Sequential substitutions in a minibinder against a PemK/MazF family toxin

The site addressed here poses a mixed chemical problem. Much of it is greasy, with a tryptophan, a phenylalanine and several leucine, isoleucine and valine side chains, and a binder must cover these without leaving gaps. Among them lie basic side chains and exposed backbone groups, which call for charge and hydrogen bonding. The target is a bacterial type II toxin-antitoxin system toxin of the PemK/MazF family, and the binder is a helical minibinder of 94 residues. All structures and binding outcomes described were computed from predicted complexes; none has been tested by experiment.

Target sequence: MPIPKRGEIWLADLGFAAKTRPVLILNTPFSDSDYALYTVVPHTTSTRNSAFMVTLSVTGLKPGSFNIQGLTAVSPTVFIRKLGKLQPNQMELIEISVKKMAWVPVIFCVIRNSI

Starting binder sequence: DLLAGPEAYIRFQAEVQRVIEDPGDRRRFERILAILAERLTEREKRELVRALRAARGRGDPEQRRVAARLFRRAGVPEEDAEFVLRMSKEMANQ

The predicted pose of the binder on its target:
Amino acid sequence: MPIPKRGEIWLADLGFAAKTRPVLILNTPFSDSDYALYTVVPHTTSTRNSAFMVTLSVTGLKPGSFNIQGLTAVSPTVFIRKLGKLQPNQMELIEISVKKMAWVPVIFCVIRNSI
Amino acid sequence: DLLAGPEAYIRFQAEVQRVIEDPGDRRRFERILAILAERLTEREKRELVRALRAARGRGDPEQRRVAARLFRRAGVPEEDAEFVLRMSKEMANQ
Repeated sequence: MPIPKRGEIWLADLGFAAKTRPVLILNTPFSDSDYALYTVVPHTTSTRNSAFMVTLSVTGLKPGSFNIQGLTAVSPTVFIRKLGKLQPNQMELIEISVKKMAWVPVIFCVIRNSI
Repeated sequence: DLLAGPEAYIRFQAEVQRVIEDPGDRRRFERILAILAERLTEREKRELVRALRAARGRGDPEQRRVAARLFRRAGVPEEDAEFVLRMSKEMANQ
């Protein structure tokens, strides 16, 4: 079975009420000392008006958005099959939104340490 | 500079869930931080980070005014800014 790679879209079983849905692979684990956890962004057809909902037209997927705020870490055991891969320009839009969202923990850490 | 990766966001979500018991408070806290991340430019976010660091401890009154202006610029009213700071202190005391 092929190893999931950054930019690929896989069908994944996220368990419980999250259902089986497409996910975008953002990062693959590496290093002999790391856990084999994948950072993924779920796809949803329930698009909200938010800078962190990235709407993309992807061949083979229903119309919908990648929910950047739904970003999570998963075991490779959740992946069912590869559905496709984003084009570089589509991946760039994802990366812009992820970079914006990455400020949340930075701002929190600074506020937390401002005592 | 302390730009965190996506993994830091996942840890942040887990910490919020662990420390803030009220689901409404959790949503409010996360929403306000997301507003700052969305509405401020990259330069303004760096400025906010610097101002908050400089206000640490006794703090510089000018840097406190800079931070207050950036909260207002993002559309975060004073009571929401105070809420975020209070929640962040609770999380830091864990």

In the starting model, binder helix 1 lay along the target's Leu71, Val104, Pro105 and Phe108. Helices 2 and 3 covered the target's Trp103, Ile107 and Val110, and helix 5 touched its Phe108 and Ile111. Every mutation below was made in the binder, and each step was compared with the baseline, the best design up to that point.

Step 1. Ala4 to Asp, near the start of helix 1, raised the predicted affinity, and the mutation was carried forward. Ala4 had only grazed the target's Ala102 and Val106, and Asp4 made no steady contact. Elsewhere, the backbone hydrogen bond from binder Leu52 to the target's Ser114 was lost. The contacts therefore do not explain the gain.

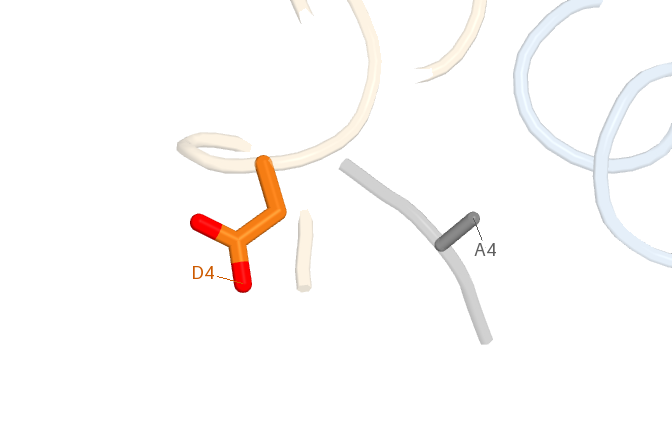
Close-up of Ala4 to Asp, the old binder laid onto the new pose, with the old side chain gray and the new one orange; target residues are shown in blue, but none is close enough to be drawn here. In every panel, a dashed line is a polar contact in that particular model; the text counts only contacts that most of the models share.

Step 2. Phe12 to Tyr and Gln13 to Arg, neighbors on helix 1, were made together, and computed binding went up; both entered the baseline. Tyr12 kept the contacts of Phe12 with the target's Val104, Pro105 and Phe108. Gln13 had hydrogen-bonded to the backbone of the target's Gln69, and Arg13 reached the backbone of both Gln69 and Leu71. The longer, charged side chain may have helped, but the pair was not separated.

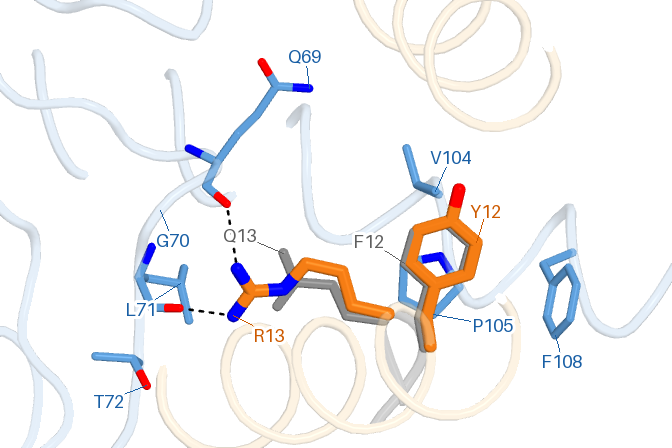
Close-up of Phe12 to Tyr and Gln13 to Arg, with target residues including Gln69, Leu71, Val104, Pro105 and Phe108.

Step 3. Glu15 to Gly, on helix 1, came out far behind in the prediction, so the baseline stood. Glu15 had formed a salt bridge with the target's Arg112 and had also packed against its Phe108. Gly15 only grazed Phe108. Loss of the negative charge opposite an arginine probably accounts for part of the fall.

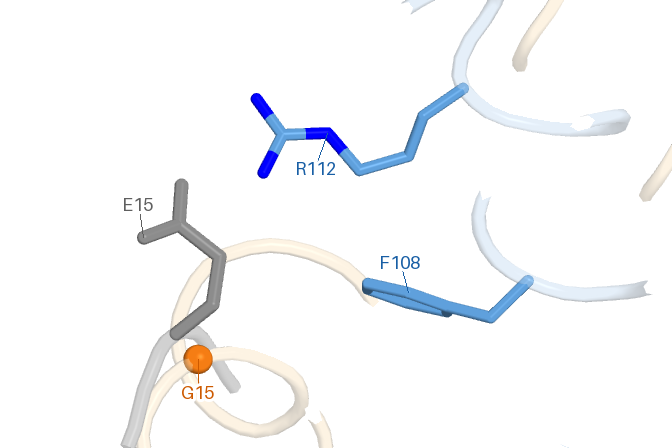
Close-up of Glu15 to Gly, with target residues Phe108 and Arg112.

Step 4. With Glu38 to Met, on helix 2, predicted affinity fell sharply, and the mutation was dropped. Met38 still touched the target's Ala51 and Phe52 and added its Lys100, so the local contacts do not explain the result. Farther off, binder Leu36 and Ala37 lost their contacts with the target's Trp103, and binder Leu48 lost Ile107.

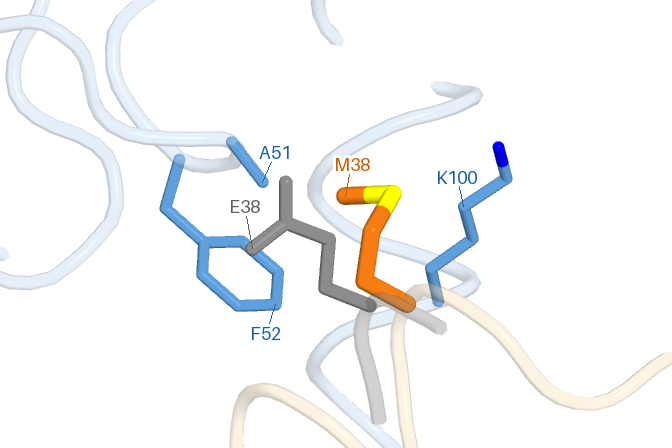
Close-up of Glu38 to Met, with target residues Ala51, Phe52 and Lys100.

Step 5. Ala8 to Val, in the middle of helix 1, sent computed binding down by a large margin, and Ala8 was kept. Both side chains packed against the target's Pro105. In the variant, however, binder Leu36 and Ala37 no longer touched the target's Trp103, although binder Glu42 and Arg46 now did. Valine is bulkier than alanine, and the extra size may have been hard to accommodate.

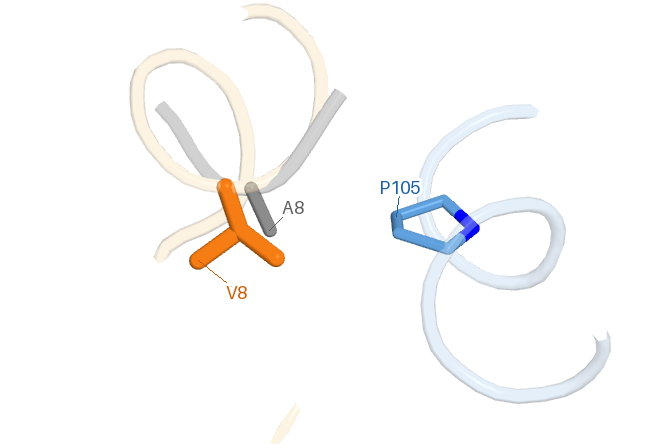
Close-up of Ala8 to Val, with target residue Pro105.

Step 6. Leu3 to Gln, on helix 1, and Arg53 to Met, on helix 3, were tried as a pair, which finished far behind the baseline and was not kept. Leu3 had packed against the target's Phe30, and Arg53 against its Val110; neither replacement held a steady contact. Exchanging a greasy leucine for a polar glutamine may have cost packing, but this step cannot divide the loss between the two mutations.

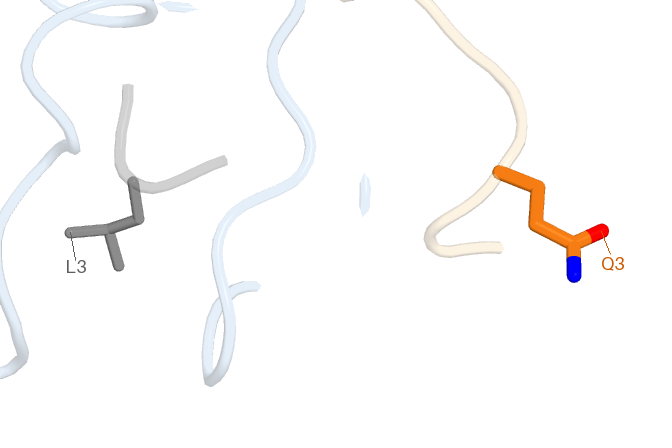
Close-up of Leu3 to Gln, the old binder laid onto the new pose; no target residue is close enough to be drawn.

Step 7. Leu2 to Ala, at the start of helix 1, was combined with Leu85 to Lys, on helix 5. Predicted affinity dropped steeply, and the baseline did not change. Leu2 had packed against the target's Glu95 and Val98 while its backbone hydrogen-bonded to Asn27; Leu85 had no steady contact. The variant could not be placed reliably on the target, so its own contacts cannot be read. The smaller Ala2 would offer less greasy surface, but Lys85 may also have contributed.

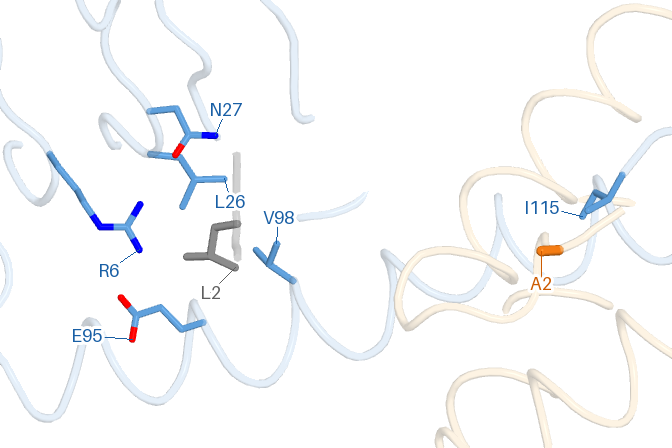
Close-up of Leu2 to Ala, the variant laid onto the earlier design's pose, with target residues including Asn27, Glu95 and Val98.

Step 8. Arg56 to Phe, in a loop, was much worse in the prediction and was set aside. Arg56 had packed against the target's Asn113 and hydrogen-bonded to its backbone. The model of the Phe56 variant was too uncertain to show what replaced those contacts. An aromatic ring cannot supply the hydrogen bond of the arginine side chain, which may be part of the reason.

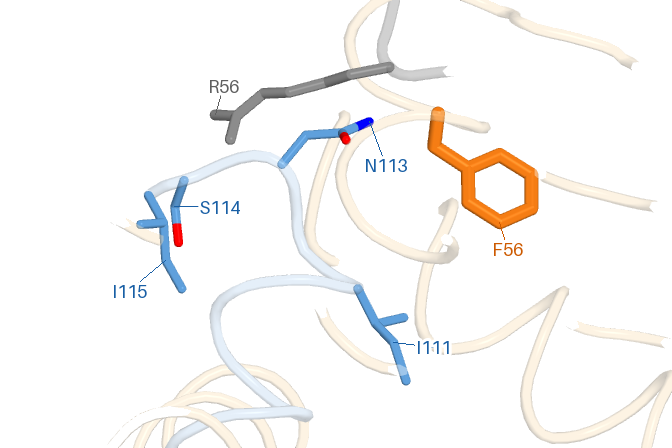
Close-up of Arg56 to Phe, the variant laid onto the earlier design's pose, with target residues including Asn113, Ser114 and Ile115.

Step 9. Leu2 to Gly and Arg13 to Tyr, both on helix 1, together brought a large fall in computed binding, and neither was adopted. In the baseline, Leu2 packed against the target's Glu95 and Val98, and Arg13 hydrogen-bonded to the backbone of Gln69 and Leu71. No dependable placement was obtained for the variant. Glycine removes the greasy side chain and tyrosine removes a positive charge; either loss, or both, could matter.

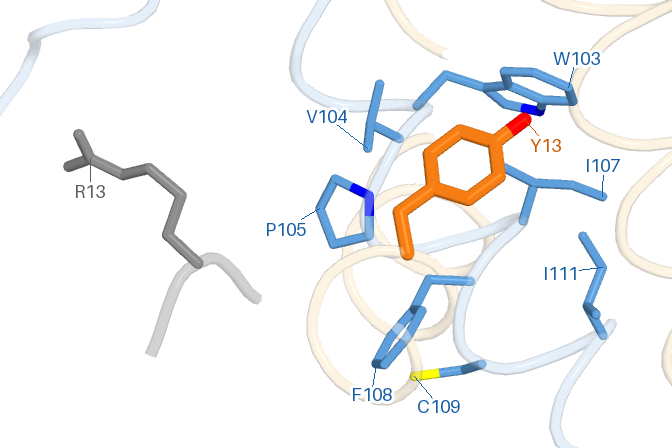
Close-up of Arg13 to Tyr, the variant laid onto the earlier design's pose, with target residues including Trp103, Val104, Pro105 and Phe108.

Step 10. Arg56 to Gln, in the same loop as before, left predicted affinity essentially level, and the baseline kept its arginine. The hydrogen bond to the backbone of the target's Asn113 disappeared, and Gln56 packed against Ser114 instead. Glutamine is uncharged but still polar, which may be enough at this position.

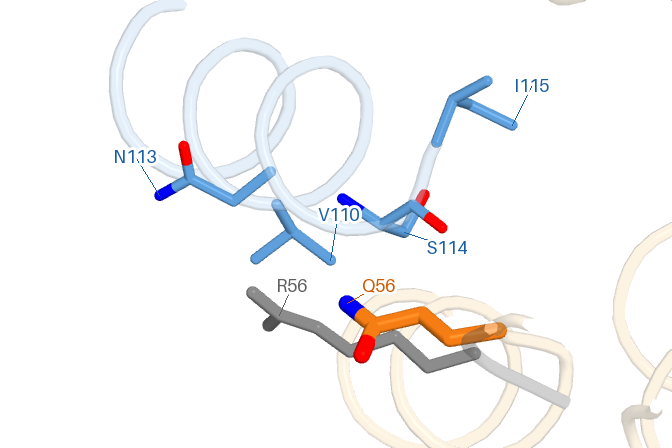
Close-up of Arg56 to Gln, with target residues Val110, Asn113, Ser114 and Ile115.

Step 11. Ala92 to Leu, on helix 5, made no real difference to computed binding and was not carried forward. Both side chains lay at the margin of the interface, making only slight contact with the target's Arg112. The added bulk apparently found little to pack against.

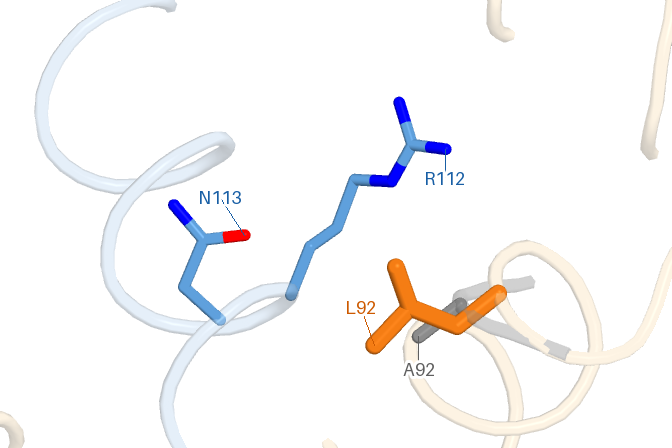
Close-up of Ala92 to Leu, with target residues Arg112 and Asn113.

Step 12. Leu36 to Asn, on helix 2, fell far behind in the prediction, leaving the baseline as it was. Leu36 had packed against the target's Trp103. The variant had no trustworthy pose, so the contacts of Asn36 are unknown. A polar side chain facing a large aromatic one is a plausible cause of the loss.

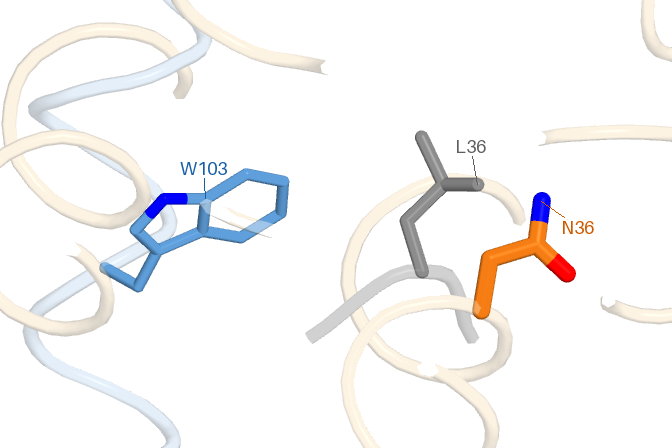
Close-up of Leu36 to Asn, the variant laid onto the earlier design's pose, with target residue Trp103.

Step 13. Leu2 to Phe, on helix 1, and Ala34 to Leu, on helix 2, were introduced together and came out about even with the baseline, which was retained. Phe2 gave up the contacts with the target's Asn27, Glu95 and Val98 and packed against its Arg6. Leu34 kept Phe52 and added Gln69, Met101 and Val104. Gains at one position may have offset losses at the other, though the pair does not show this directly.

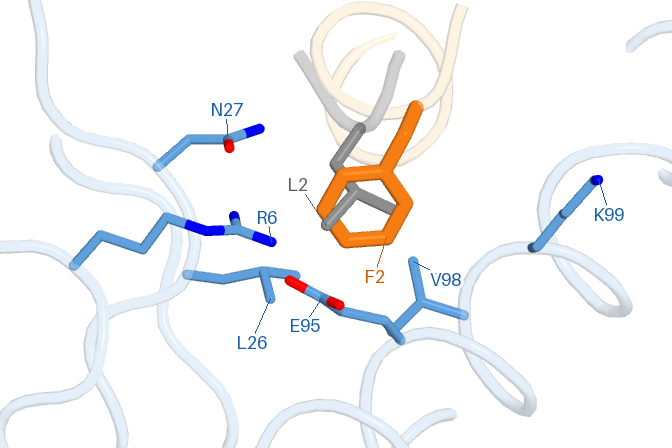
Close-up of Leu2 to Phe, with target residues including Arg6, Asn27, Glu95 and Val98.

Step 14. Lys45 to His, on helix 3, lowered the predicted affinity greatly, and Lys45 stayed. His45 still packed against the target's Trp103, but the whole pose shifted. Binder Pro6 lost the target's Leu26 and Val98, and binder Leu36 lost Trp103. Histidine is shorter and mostly uncharged at neutral pH, so it may not replace lysine here.

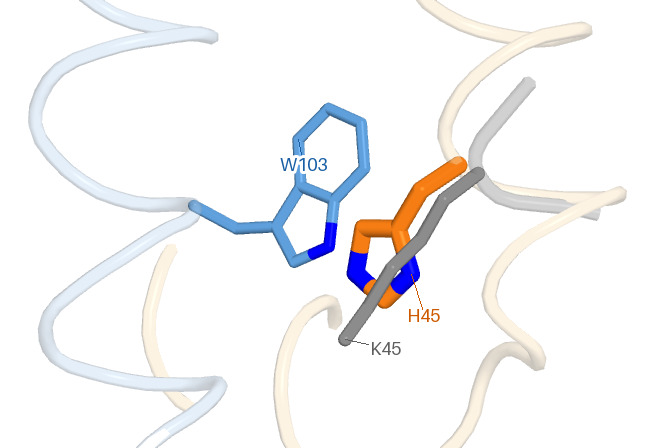
Close-up of Lys45 to His, the old binder laid onto the new pose, with target residue Trp103.

Step 15. For Arg53 to Gln, on helix 3, computed binding was practically unchanged, and the baseline was left alone. Gln53 kept the contact that Arg53 had made with the target's Val110. The positive charge therefore seems dispensable here, perhaps because the contact is one of packing.

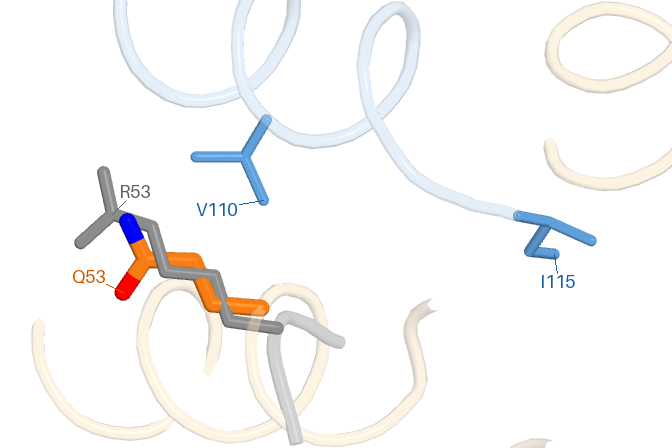
Close-up of Arg53 to Gln, with target residues Val110 and Ile115.

Step 16. Pro6 to Ala, on helix 1, came out ahead in the prediction and joined the baseline. Pro6 had packed against the target's Leu26, Leu71 and Val98, whereas Ala6 kept only Leu71. Binder Leu3 now packed against Leu26. The smaller side chain may have let its neighbor settle there, but the contact list alone does not account for the gain.

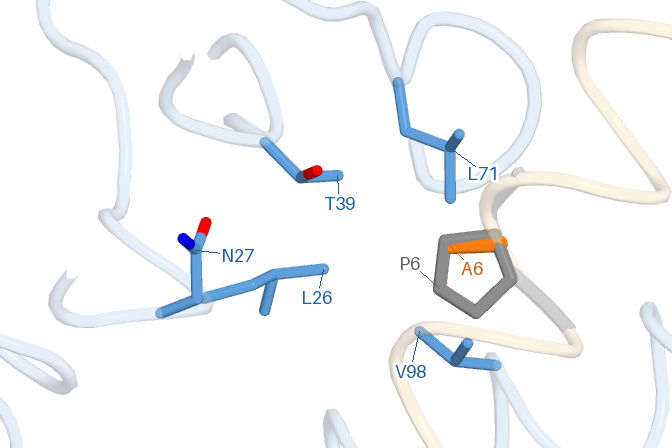
Close-up of Pro6 to Ala, with target residues including Leu26, Leu71 and Val98.

Step 17. Lys45 to Arg, on helix 3, gave a predicted affinity much like that of the baseline and was not adopted. Both side chains packed against the target's Trp103. Around them, binder Leu36 moved its contact from Trp103 to Ile107, while binder Arg46 and Val49 gained Trp103. Arginine keeps the positive charge of lysine, which fits the small effect.

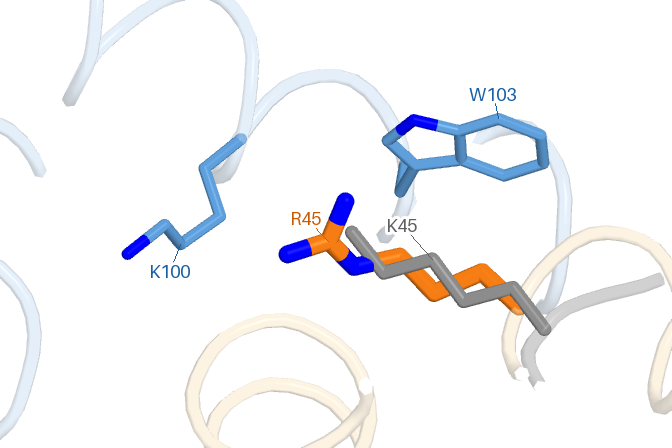
Close-up of Lys45 to Arg, with target residues Lys100 and Trp103.

Step 18. Arg56 to Gln, now made in the baseline carrying Ala6, again left computed binding about where it was, and Arg56 remained. Arg56 had packed against the target's Ser114 and Ile115. Gln56 packed against Asn113 and hydrogen-bonded to the backbone of Val110. A polar side chain seems able to find alternative partners here.

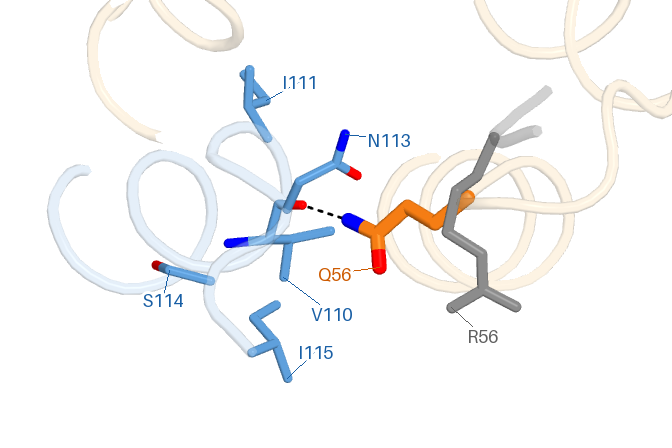
Close-up of Arg56 to Gln in the later baseline, with target residues including Val110, Asn113, Ser114 and Ile115.

The best design overall was the baseline set at Step 16, which carried Asp4, Ala6, Tyr12 and Arg13. Its predicted affinity was far above that of the starting design.

Final binder sequence: DLLDGAEAYIRYRAEVQRVIEDPGDRRRFERILAILAERLTEREKRELVRALRAARGRGDPEQRRVAARLFRRAGVPEEDAEFVLRMSKEMANQ

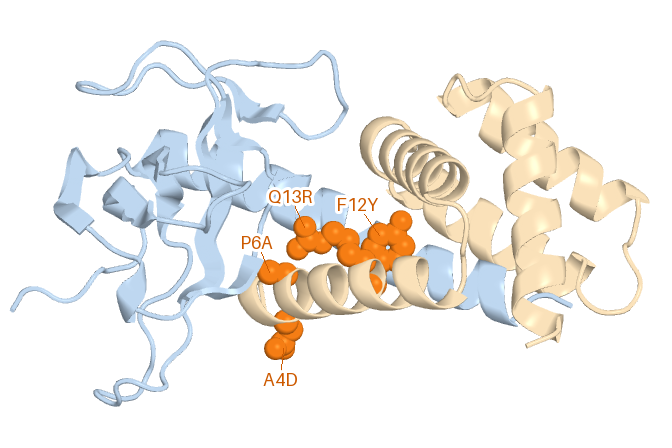
The whole final complex, with the target pale blue, the binder pale orange, and the side chains that differ from the start as orange spheres.

Taken together, the predictions favored a binder whose helix 1 combines close packing with well-placed charge. Small alanines suited positions 6 and 8, beside the target's Leu71 and Pro105, and valine at 8 was best avoided. Tyr12 and Arg13 were favored as a pair, covering Val104, Pro105 and Phe108 and reaching the backbone of Gln69 and Leu71. Glu15 should keep its negative charge opposite Arg112. Asp4 was also favored, for reasons the contacts do not reveal.

Around the target's Trp103, the predictions favored a greasy leucine at 36 and a long, positively charged side chain at 45, with asparagine and histidine respectively to be avoided. Glu38 was preferred to methionine, although its contacts do not show why. Position 56 accepted arginine or glutamine but not phenylalanine, and position 53 accepted arginine or glutamine against Val110.

Some lessons stay tentative. Cutting Leu2 down to alanine or glycine, or making Leu3 polar, coincided with large losses, but always alongside a second mutation. Leucine is the cautious choice at both positions.